# Reading a nanobody interface on ribosomal protein bL9

The target is large ribosomal subunit protein bL9 from the Patescibacteria group: MKVILIKDVPNLGKAGDTKEVADGYARNFLFSNNLAEVATGAAIKKNELQKTLLAQKAEENLKKYQELADSLEVATITIKAKANEDGKLFGSITPEIILNSLKTQKINIGKNGAGVKAEHIKEIGEYKITINLPHGLESRVNLIVERE

The binder is a 125-residue nanobody, which starts as: QVQLQESGGGLVQAGGSLRLSCAASGRTSDLKLMGWFRKAPGKEREFVAAINLRFGITYYADSVKGRFAFSRDNAKNTVYLQMNSLKPEDTAVYYCVASFEFSLRLQEEESYDYWGQGTQVTVSS

Predicted structure:
């Protein structure tokens, strides 16, 4: 009989999979342990609709982060910091400081913006920093550190 | 459809400041990009500034960096361009622009579907 898995079943499949199984295996193991339901025409249609909605959400999420990566790639972010007359900063600019500066400037990179990769910056100047985003995306962002 | 209404233009002496406003109406929730272009006498329209509305990232032409600042109201239908340290070269008609799509070519006129009527800014020496 055809069943739709409610939970992951080792050596059979993942939750949401439709599988052909022996009737006794379905009745005596899968149904009795709440691991699957009968794949009626209605249940199959509902399951396929849910899979389609999840795929659309995943595609929209990917497009969101692709747009963010593109937006950052052509952007310039400016941080003002105290420096001596030689241009050396009194305190380094860290990934944490960069993230906080983005928040203060109301640049919304979401909860996944914690992926800033930069060496600690100790002088005024112009830098390329990397921001890692979900889906294996990354963006190289222009960062200008200026005297306060 | 989206309609853009500029305001805040006028006459100001060099070194002065003006704040331009652009109110958007219509299907504003779908806007991804808003910005400003300007047209000076005898010159082509040129990019001034833009904002990615979804992420808050701003962009400026080199000629206005450090002098002009983009902001927006929490009400989300109005953007502002604060123009400081104005020069006679900033004299132009300023157009608010908007698009439903973000573009890497955001400095090009073709990236914007909607244009306001323009507001005159005149900077006297």

The site is mostly helical, combining the target's charged K64, E67, D70 and E73 with its uncharged L68, S71, L72 and V74. Beside them lie A75, in a strand, and a loop bearing K106, I107 and N108. The nanobody approaches with its three binding loops, CDR1, CDR2 and CDR3. Numbering is sequential along each chain, not by an antibody scheme.

Nothing here is measured in a lab: every structure and every effect is a computed prediction. Each mutant is built on the running best, initially the starting design, and compared with it. Edits always refer to the binder.

## The CDR2 face

Problem: Binder R54, in CDR2, rests against target K64 and forms a salt bridge with E67. Is the R54→D mutant predicted to bind less well than the running best?

Solution: Yes, far less well, and no reliable bound structure emerges. Aspartate puts a negative charge near the target's acidic E67, so repulsion probably replaces attraction.

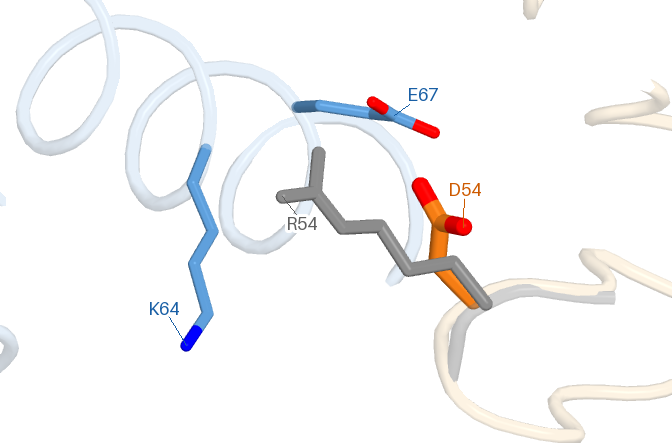
R54→D is overlaid on the earlier pose near target K64 and E67, with the old side chain gray, the new one orange and target residues blue. The close-ups each come from a single predicted structure, whose polar contacts are dashed; some don't hold up in repeat predictions, and the text doesn't count them.

Problem: Binder Y59, also in CDR2, hydrogen-bonds to the backbone of target S71 and lies against V74 and A75. Would Y59→L be a predicted step backward?

Solution: Yes, a long one, leaving the binder's placement uncertain. Leucine is hydrophobic but lacks tyrosine's reach and hydroxyl, and this spot may need both.

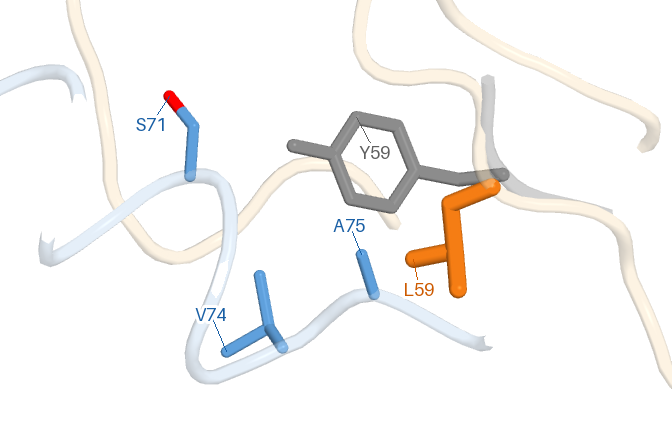
Y59→L is overlaid on the earlier pose beside target S71, V74 and A75.

## CDR3 against the helix

Problem: Binder L104, in CDR3, leans on target D70. Which direction does predicted affinity move with L104→R?

Solution: Upward, and this mutant becomes the running best. Arginine keeps the contact with D70, adds a salt bridge to it, and reaches target E73 and V74. A long, positive side chain seems to suit this acidic patch, even though binder K32 loses its salt bridge to target E67.

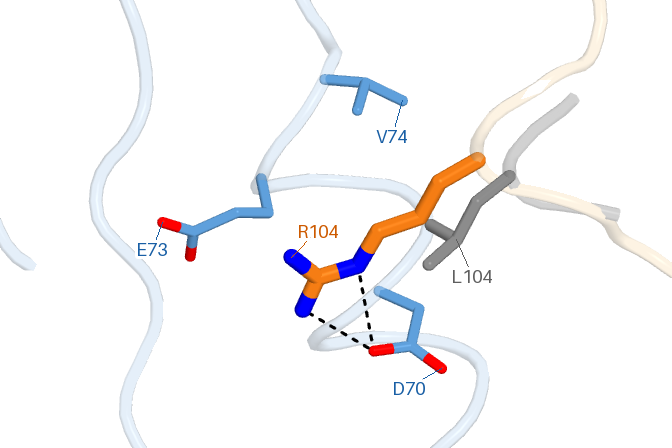
L104→R is shown with target D70, E73 and V74.

Problem: Nearby in CDR3, binder F102 covers target E67, D70 and S71. With F102→R, is modelled binding tightened or loosened?

Solution: Greatly loosened, by the look of it. Arginine touches only E67. Binder N52 also loses its hydrogen bond to E67, while binder I57 and R104 part from target I107 and V74, respectively. Despite the surrounding acids, a broad ring seems to fit here better than a flexible positive chain.

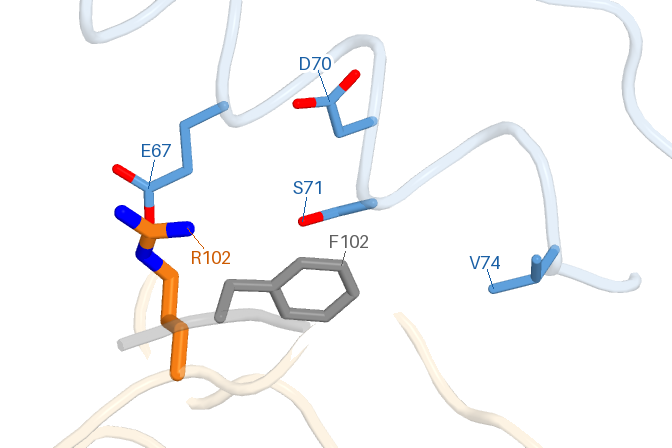
F102→R is shown with target E67, D70, S71 and V74.

## Around target E67

Problem: Binder F55, in CDR2, spans target K64, E67 and L68, and its backbone hydrogen-bonds to that of N108. Suppose someone swaps in F55→I. Is that a predicted upgrade?

Solution: No, a downgrade. Of those three helix residues, isoleucine reaches only L68. Binder K32 regains its salt bridge to E67, but binder N52 and F102 lose their hold on that residue. The smaller, branched side chain probably cannot cover the same surface.

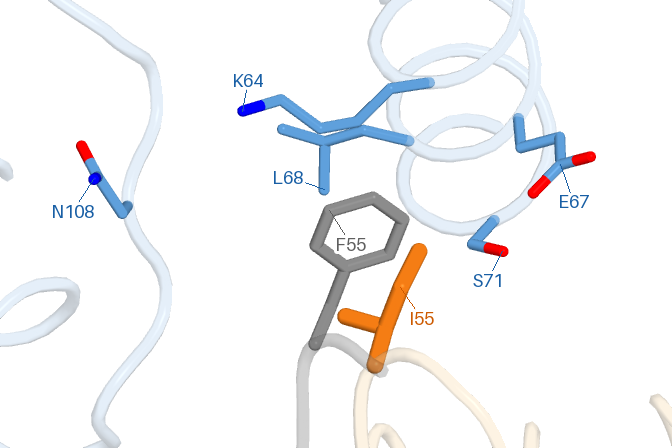
F55→I is shown with target K64, E67, L68, S71 and N108.

Problem: Binder K32, in CDR1, now only grazes target E67. Binder N52, in CDR2, hydrogen-bonds to E67 and S71, and F100, in CDR3, has no lasting target contact. True or false: K32→R/N52→H/F100→R is predicted to cost some binding.

Solution: False; predicted binding improves, and all three edits join the running best. R32 forms a salt bridge with E67, H52 hydrogen-bonds to E67 alone, and R100 stays clear of the target. Binder R54 gives up its bridge to E67. Arginine's reach at position 32 may help, but the gain cannot be assigned to any one edit.

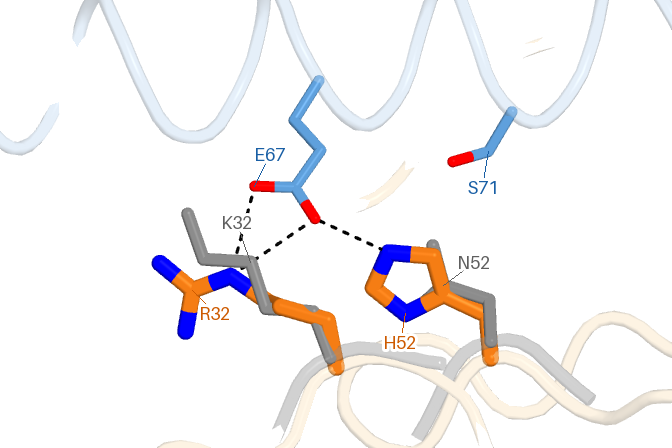
N52→H and K32→R are shown with target E67 and S71.

## The rim and the aromatic contacts

Problem: Binder L106, in CDR3, just brushes target V74. Is the L106→T mutant expected to bind less well than the running best?

Solution: No, about as well, and the edit is not kept. Threonine brushes V74 just as lightly, so there is apparently little to gain or lose in this swap.

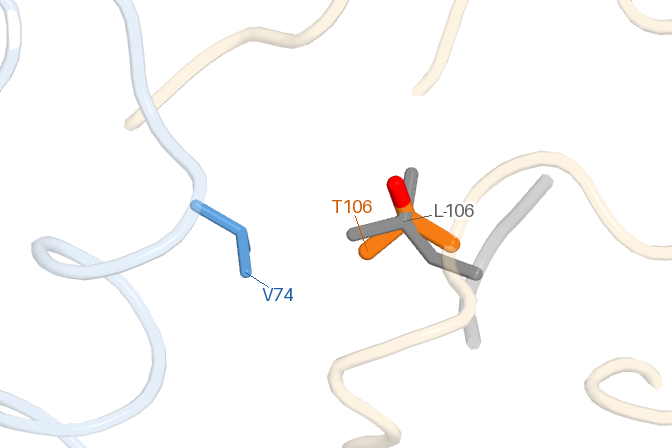
L106→T is shown with target V74.

Problem: Binder F55 lies over target K64, E67 and L68, Y59 meets S71, V74 and A75, and F102 covers E67, D70 and S71. Would F55→V/Y59→R/F102→N be a predicted step backward?

Solution: Yes, modelled binding worsens sharply, with no dependable arrangement of the pair. Removing three rings at once plausibly strips away much of the packing, though their separate shares are unknown.

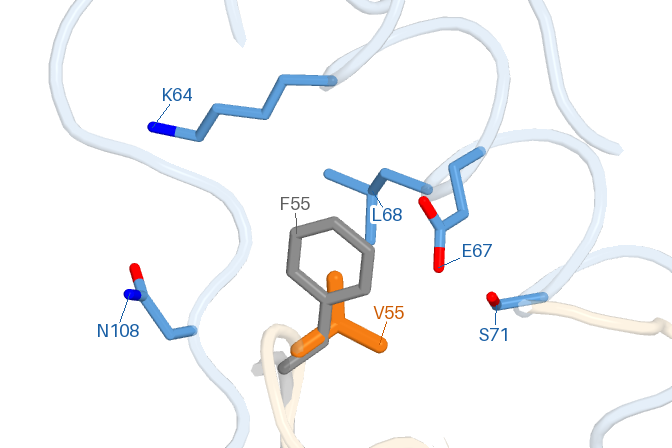
F55→V is overlaid on the earlier pose with target K64, E67, L68, S71 and N108.

Problem: Binder T58 sits between two contacting CDR2 residues but makes no consistent target contact itself. Which way does computed affinity move with T58→N?

Solution: Essentially nowhere, and the running best stands. Asparagine also stays off the target, which probably explains why this exchange of small polar residues matters so little.

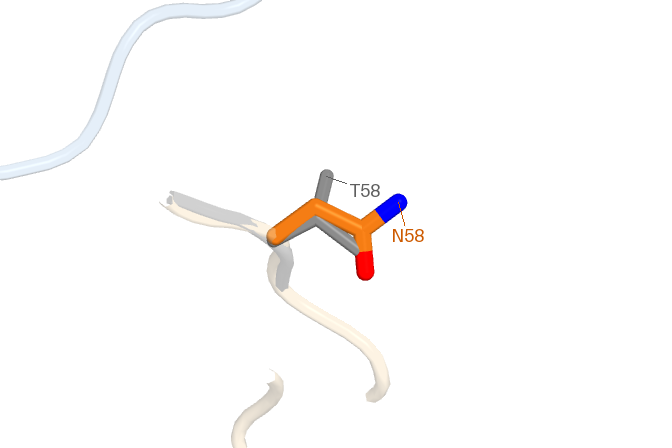
T58→N is shown, with no target residue close enough to draw.

Problem: Binder F102 presses its ring against target E67, D70 and S71. With F102→T, is predicted binding tightened or loosened?

Solution: Loosened, it appears. Threonine touches E67 and hydrogen-bonds to it, and binder R54 recovers its bridge to E67, but position 102 no longer covers D70 or S71. As with arginine here, a polar side chain seems a poor trade for the ring's broad contact.

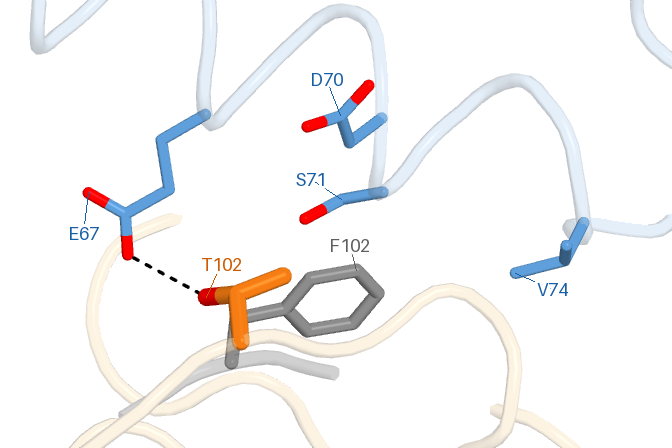
F102→T is shown with target E67, D70, S71 and V74.

Problem: In CDR2, binder H52 hydrogen-bonds to target E67, F55 spans K64, E67 and L68, and Y59 holds S71, V74 and A75. Would swapping in H52→Y/F55→Y/Y59→E be a predicted upgrade?

Solution: No, a large downgrade. Y52 trades the E67 bond for contact with S71 and V74. Y55 hydrogen-bonds to E67 but leaves K64, and E59 retains only V74. Binder I57 gains target A75, while binder R54, F102 and R104 lose target K64, S71 and E73, respectively. The whole interface seems to shift, and no single edit can be blamed.

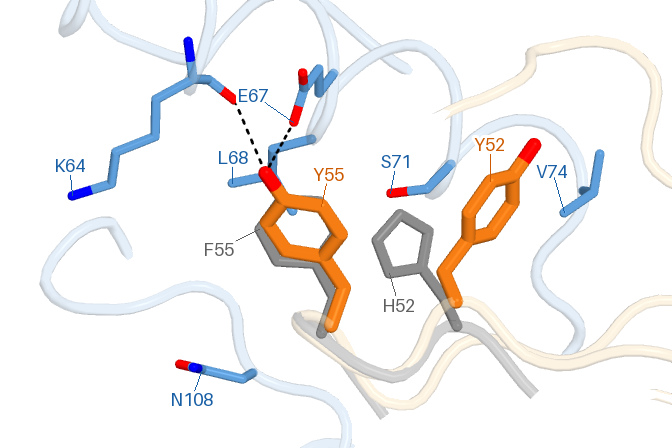
F55→Y and H52→Y are shown with target K64, E67, L68, S71, V74 and N108.

## The acidic patch and the hydrophobic contacts

Problem: Binder R104 forms a salt bridge with target D70 and lies along E73 and V74. True or false: R104→H would cost some predicted binding.

Solution: True, modelled binding falls. Histidine still touches D70 and V74 and hydrogen-bonds to the D70 backbone, but the salt bridge and E73 contact disappear. It is shorter and mostly uncharged, which likely makes it a weaker partner for these acids.

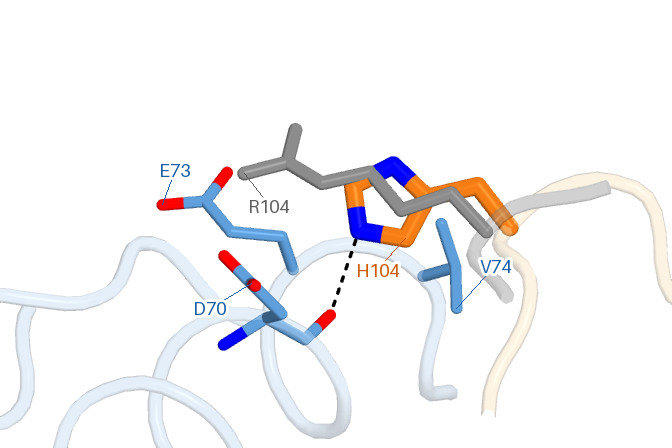
R104→H is shown with target D70, E73 and V74.

Problem: Binder I57, in CDR2, nestles against target S71, L72 and I107. Is the I57→Q mutant predicted to bind less well than the running best?

Solution: Yes, much less well. Glutamine abandons all three for target A75. Binder H52 gains packing against E67 and R54 bridges to it, while F102 loses it. A polar amide is probably ill suited to the greasy surface of target L72 and I107.

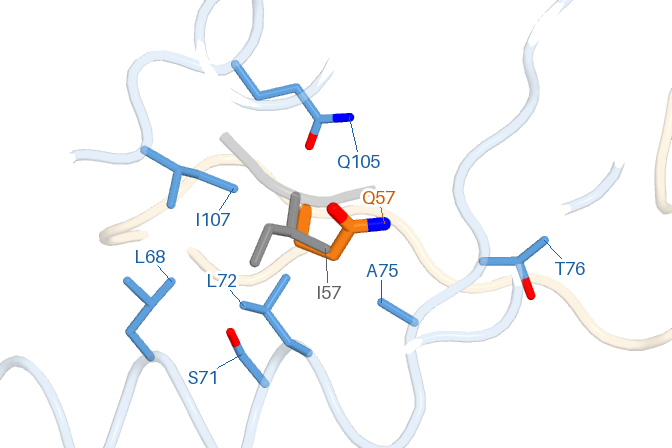
I57→Q is shown with target residues including S71, L72, A75 and I107.

Problem: Binder R32 and R104 pair with target E67 and D70, respectively, and I57 sits against S71, L72 and I107. Would R32→H/I57→W/R104→L be a step backward in the predictions?

Solution: Yes, a big one, and no trustworthy complex results. Two arginines that made salt bridges are gone, and tryptophan may crowd the space isoleucine fills. The starting design has a defined interface with L104, so that reversion is unlikely to be the whole explanation.

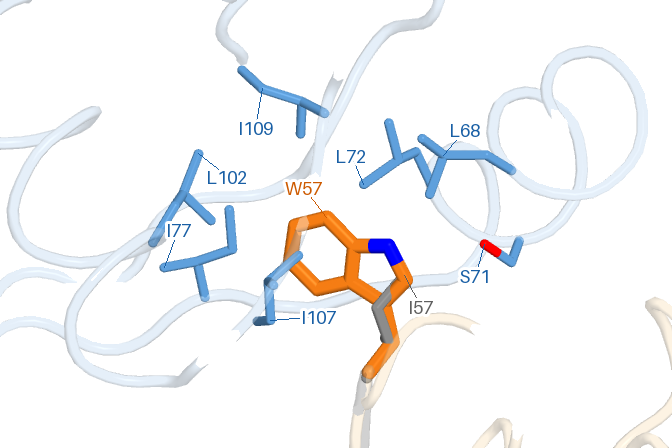
I57→W is shown with target residues including L68, S71, L72 and I107.

## Across the helix face

Problem: Binder F55 covers target K64, E67 and L68, with a backbone bond to N108. Which direction does predicted affinity take with F55→D?

Solution: Steeply downward, with no clear binding position. Like isoleucine, aspartate offers less surface than the ring. It also brings a negative charge toward target E67 and L68, which may explain the larger loss.

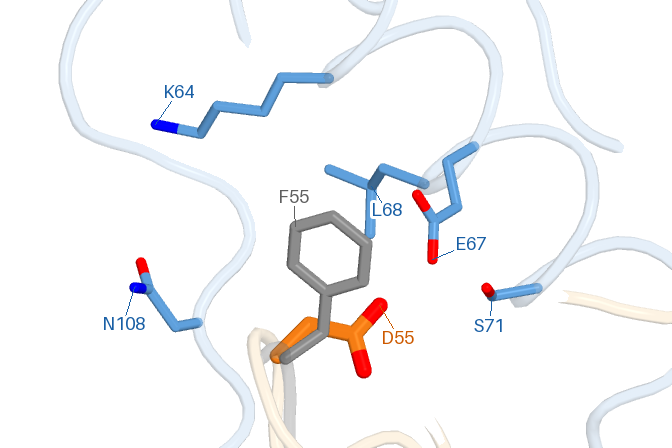
F55→D is overlaid on the earlier pose with target K64, E67, L68, S71 and N108.

Problem: Binder F55 contacts target K64, E67, L68 and N108; Y59 contacts S71, V74 and A75; and F102 contacts E67, D70 and S71. With F55→Y/Y59→F/F102→T, is computed binding tightened or loosened?

Solution: Loosened, and by a lot. Y55 lies on E67, L68 and S71 and hydrogen-bonds to the K64 backbone, but the N108 bond is gone. F59 hardly reaches V74, while T102 touches E67 and hydrogen-bonds to D70. Binder R54 gains an E67 bridge and L106 settles on target V74, but H52 loses its E67 bond. Since F102→T is already unfavorable alone, the missing hydroxyl at position 59 is only one suspect.

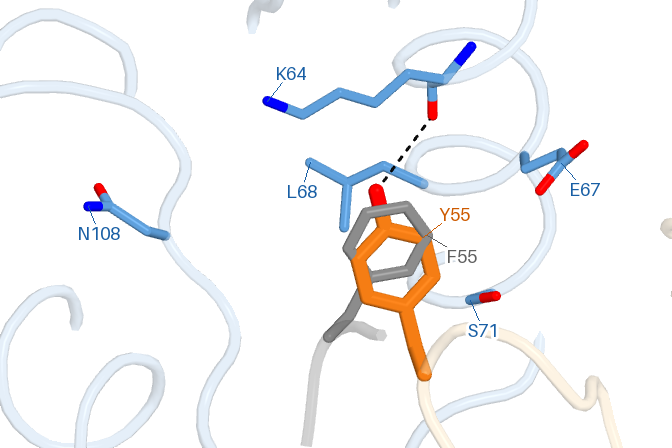
F55→Y is shown with target K64, E67, L68, S71 and N108.

Problem: Binder R104 stretches over target D70, E73 and V74, pairing its charge with D70. Suppose R104→G is swapped in. Is that an expected upgrade?

Solution: No, a severe downgrade, and the bound arrangement becomes doubtful. Glycine supplies neither the charge of arginine nor the packing that even leucine and histidine offer. It may also make CDR3 floppier.

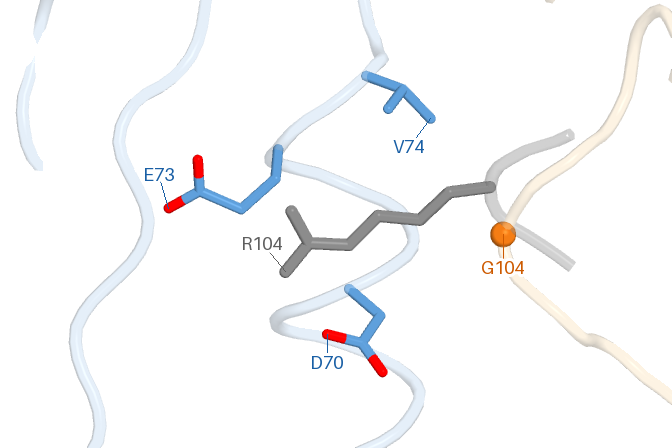
R104→G is overlaid on the earlier pose with target D70, E73 and V74.

Problem: Binder Y59 bonds to the target's S71 backbone and rests on V74 and A75. True or false: Y59→P would cost predicted binding.

Solution: True, and the modelled loss is large. Proline keeps only V74, and binder R54 ends up close to the like charge of target K64. As with leucine, the missing reach and hydroxyl are likely causes, and proline may distort the backbone too.

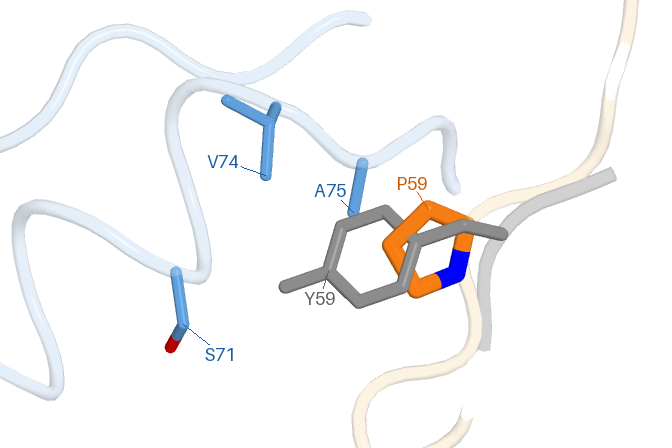
Y59→P is shown with target S71, V74 and A75.

## What the target wants

The best design overall carries K32→R/N52→H/F100→R/L104→R. It is predicted to bind far better than the start, with a confidently modelled interface.

Its sequence is: QVQLQESGGGLVQAGGSLRLSCAASGRTSDLRLMGWFRKAPGKEREFVAAIHLRFGITYYADSVKGRFAFSRDNAKNTVYLQMNSLKPEDTAVYYCVASREFSRRLQEEESYDYWGQGTQVTVSS

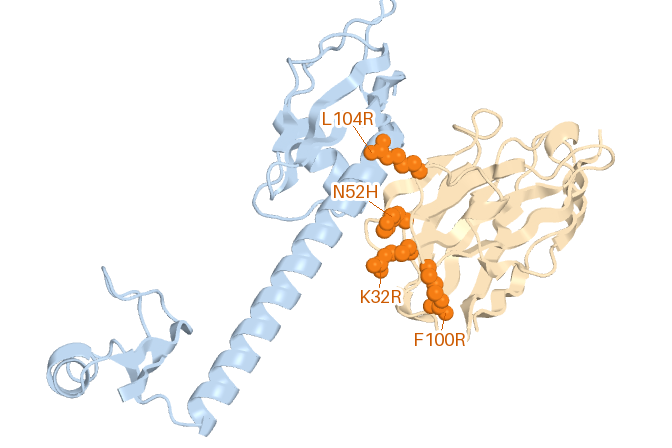
The whole final complex is shown with the target pale blue, the binder pale orange and the side chains that differ from the start as orange spheres.

The predictions favor a core of aromatic and hydrophobic binder residues. Phenylalanine at 55 covers target K64, E67 and L68, and phenylalanine at 102 covers E67, D70 and S71. Isoleucine at 57 suits target L72 and I107, while tyrosine at 59 combines packing on V74 and A75 with a hydrogen bond to the S71 backbone.

Around that core, they favor partners for the target's acids. The clearest case is a long, positive arginine at binder position 104, paired with target D70. Binder R32 and H52 engage target E67, though their benefit is seen only together and alongside R100. Binder R54 rests on target K64. Positions 58 and 106 tolerate the one swap tried at each.

The predictions argue against acids at binder positions 54 and 55, a polar replacement at 57, shorter side chains at 104, and giving up the rings at 55, 59 or 102. Even beside the target's acids, a positive charge at 102 is not predicted to make up for lost packing.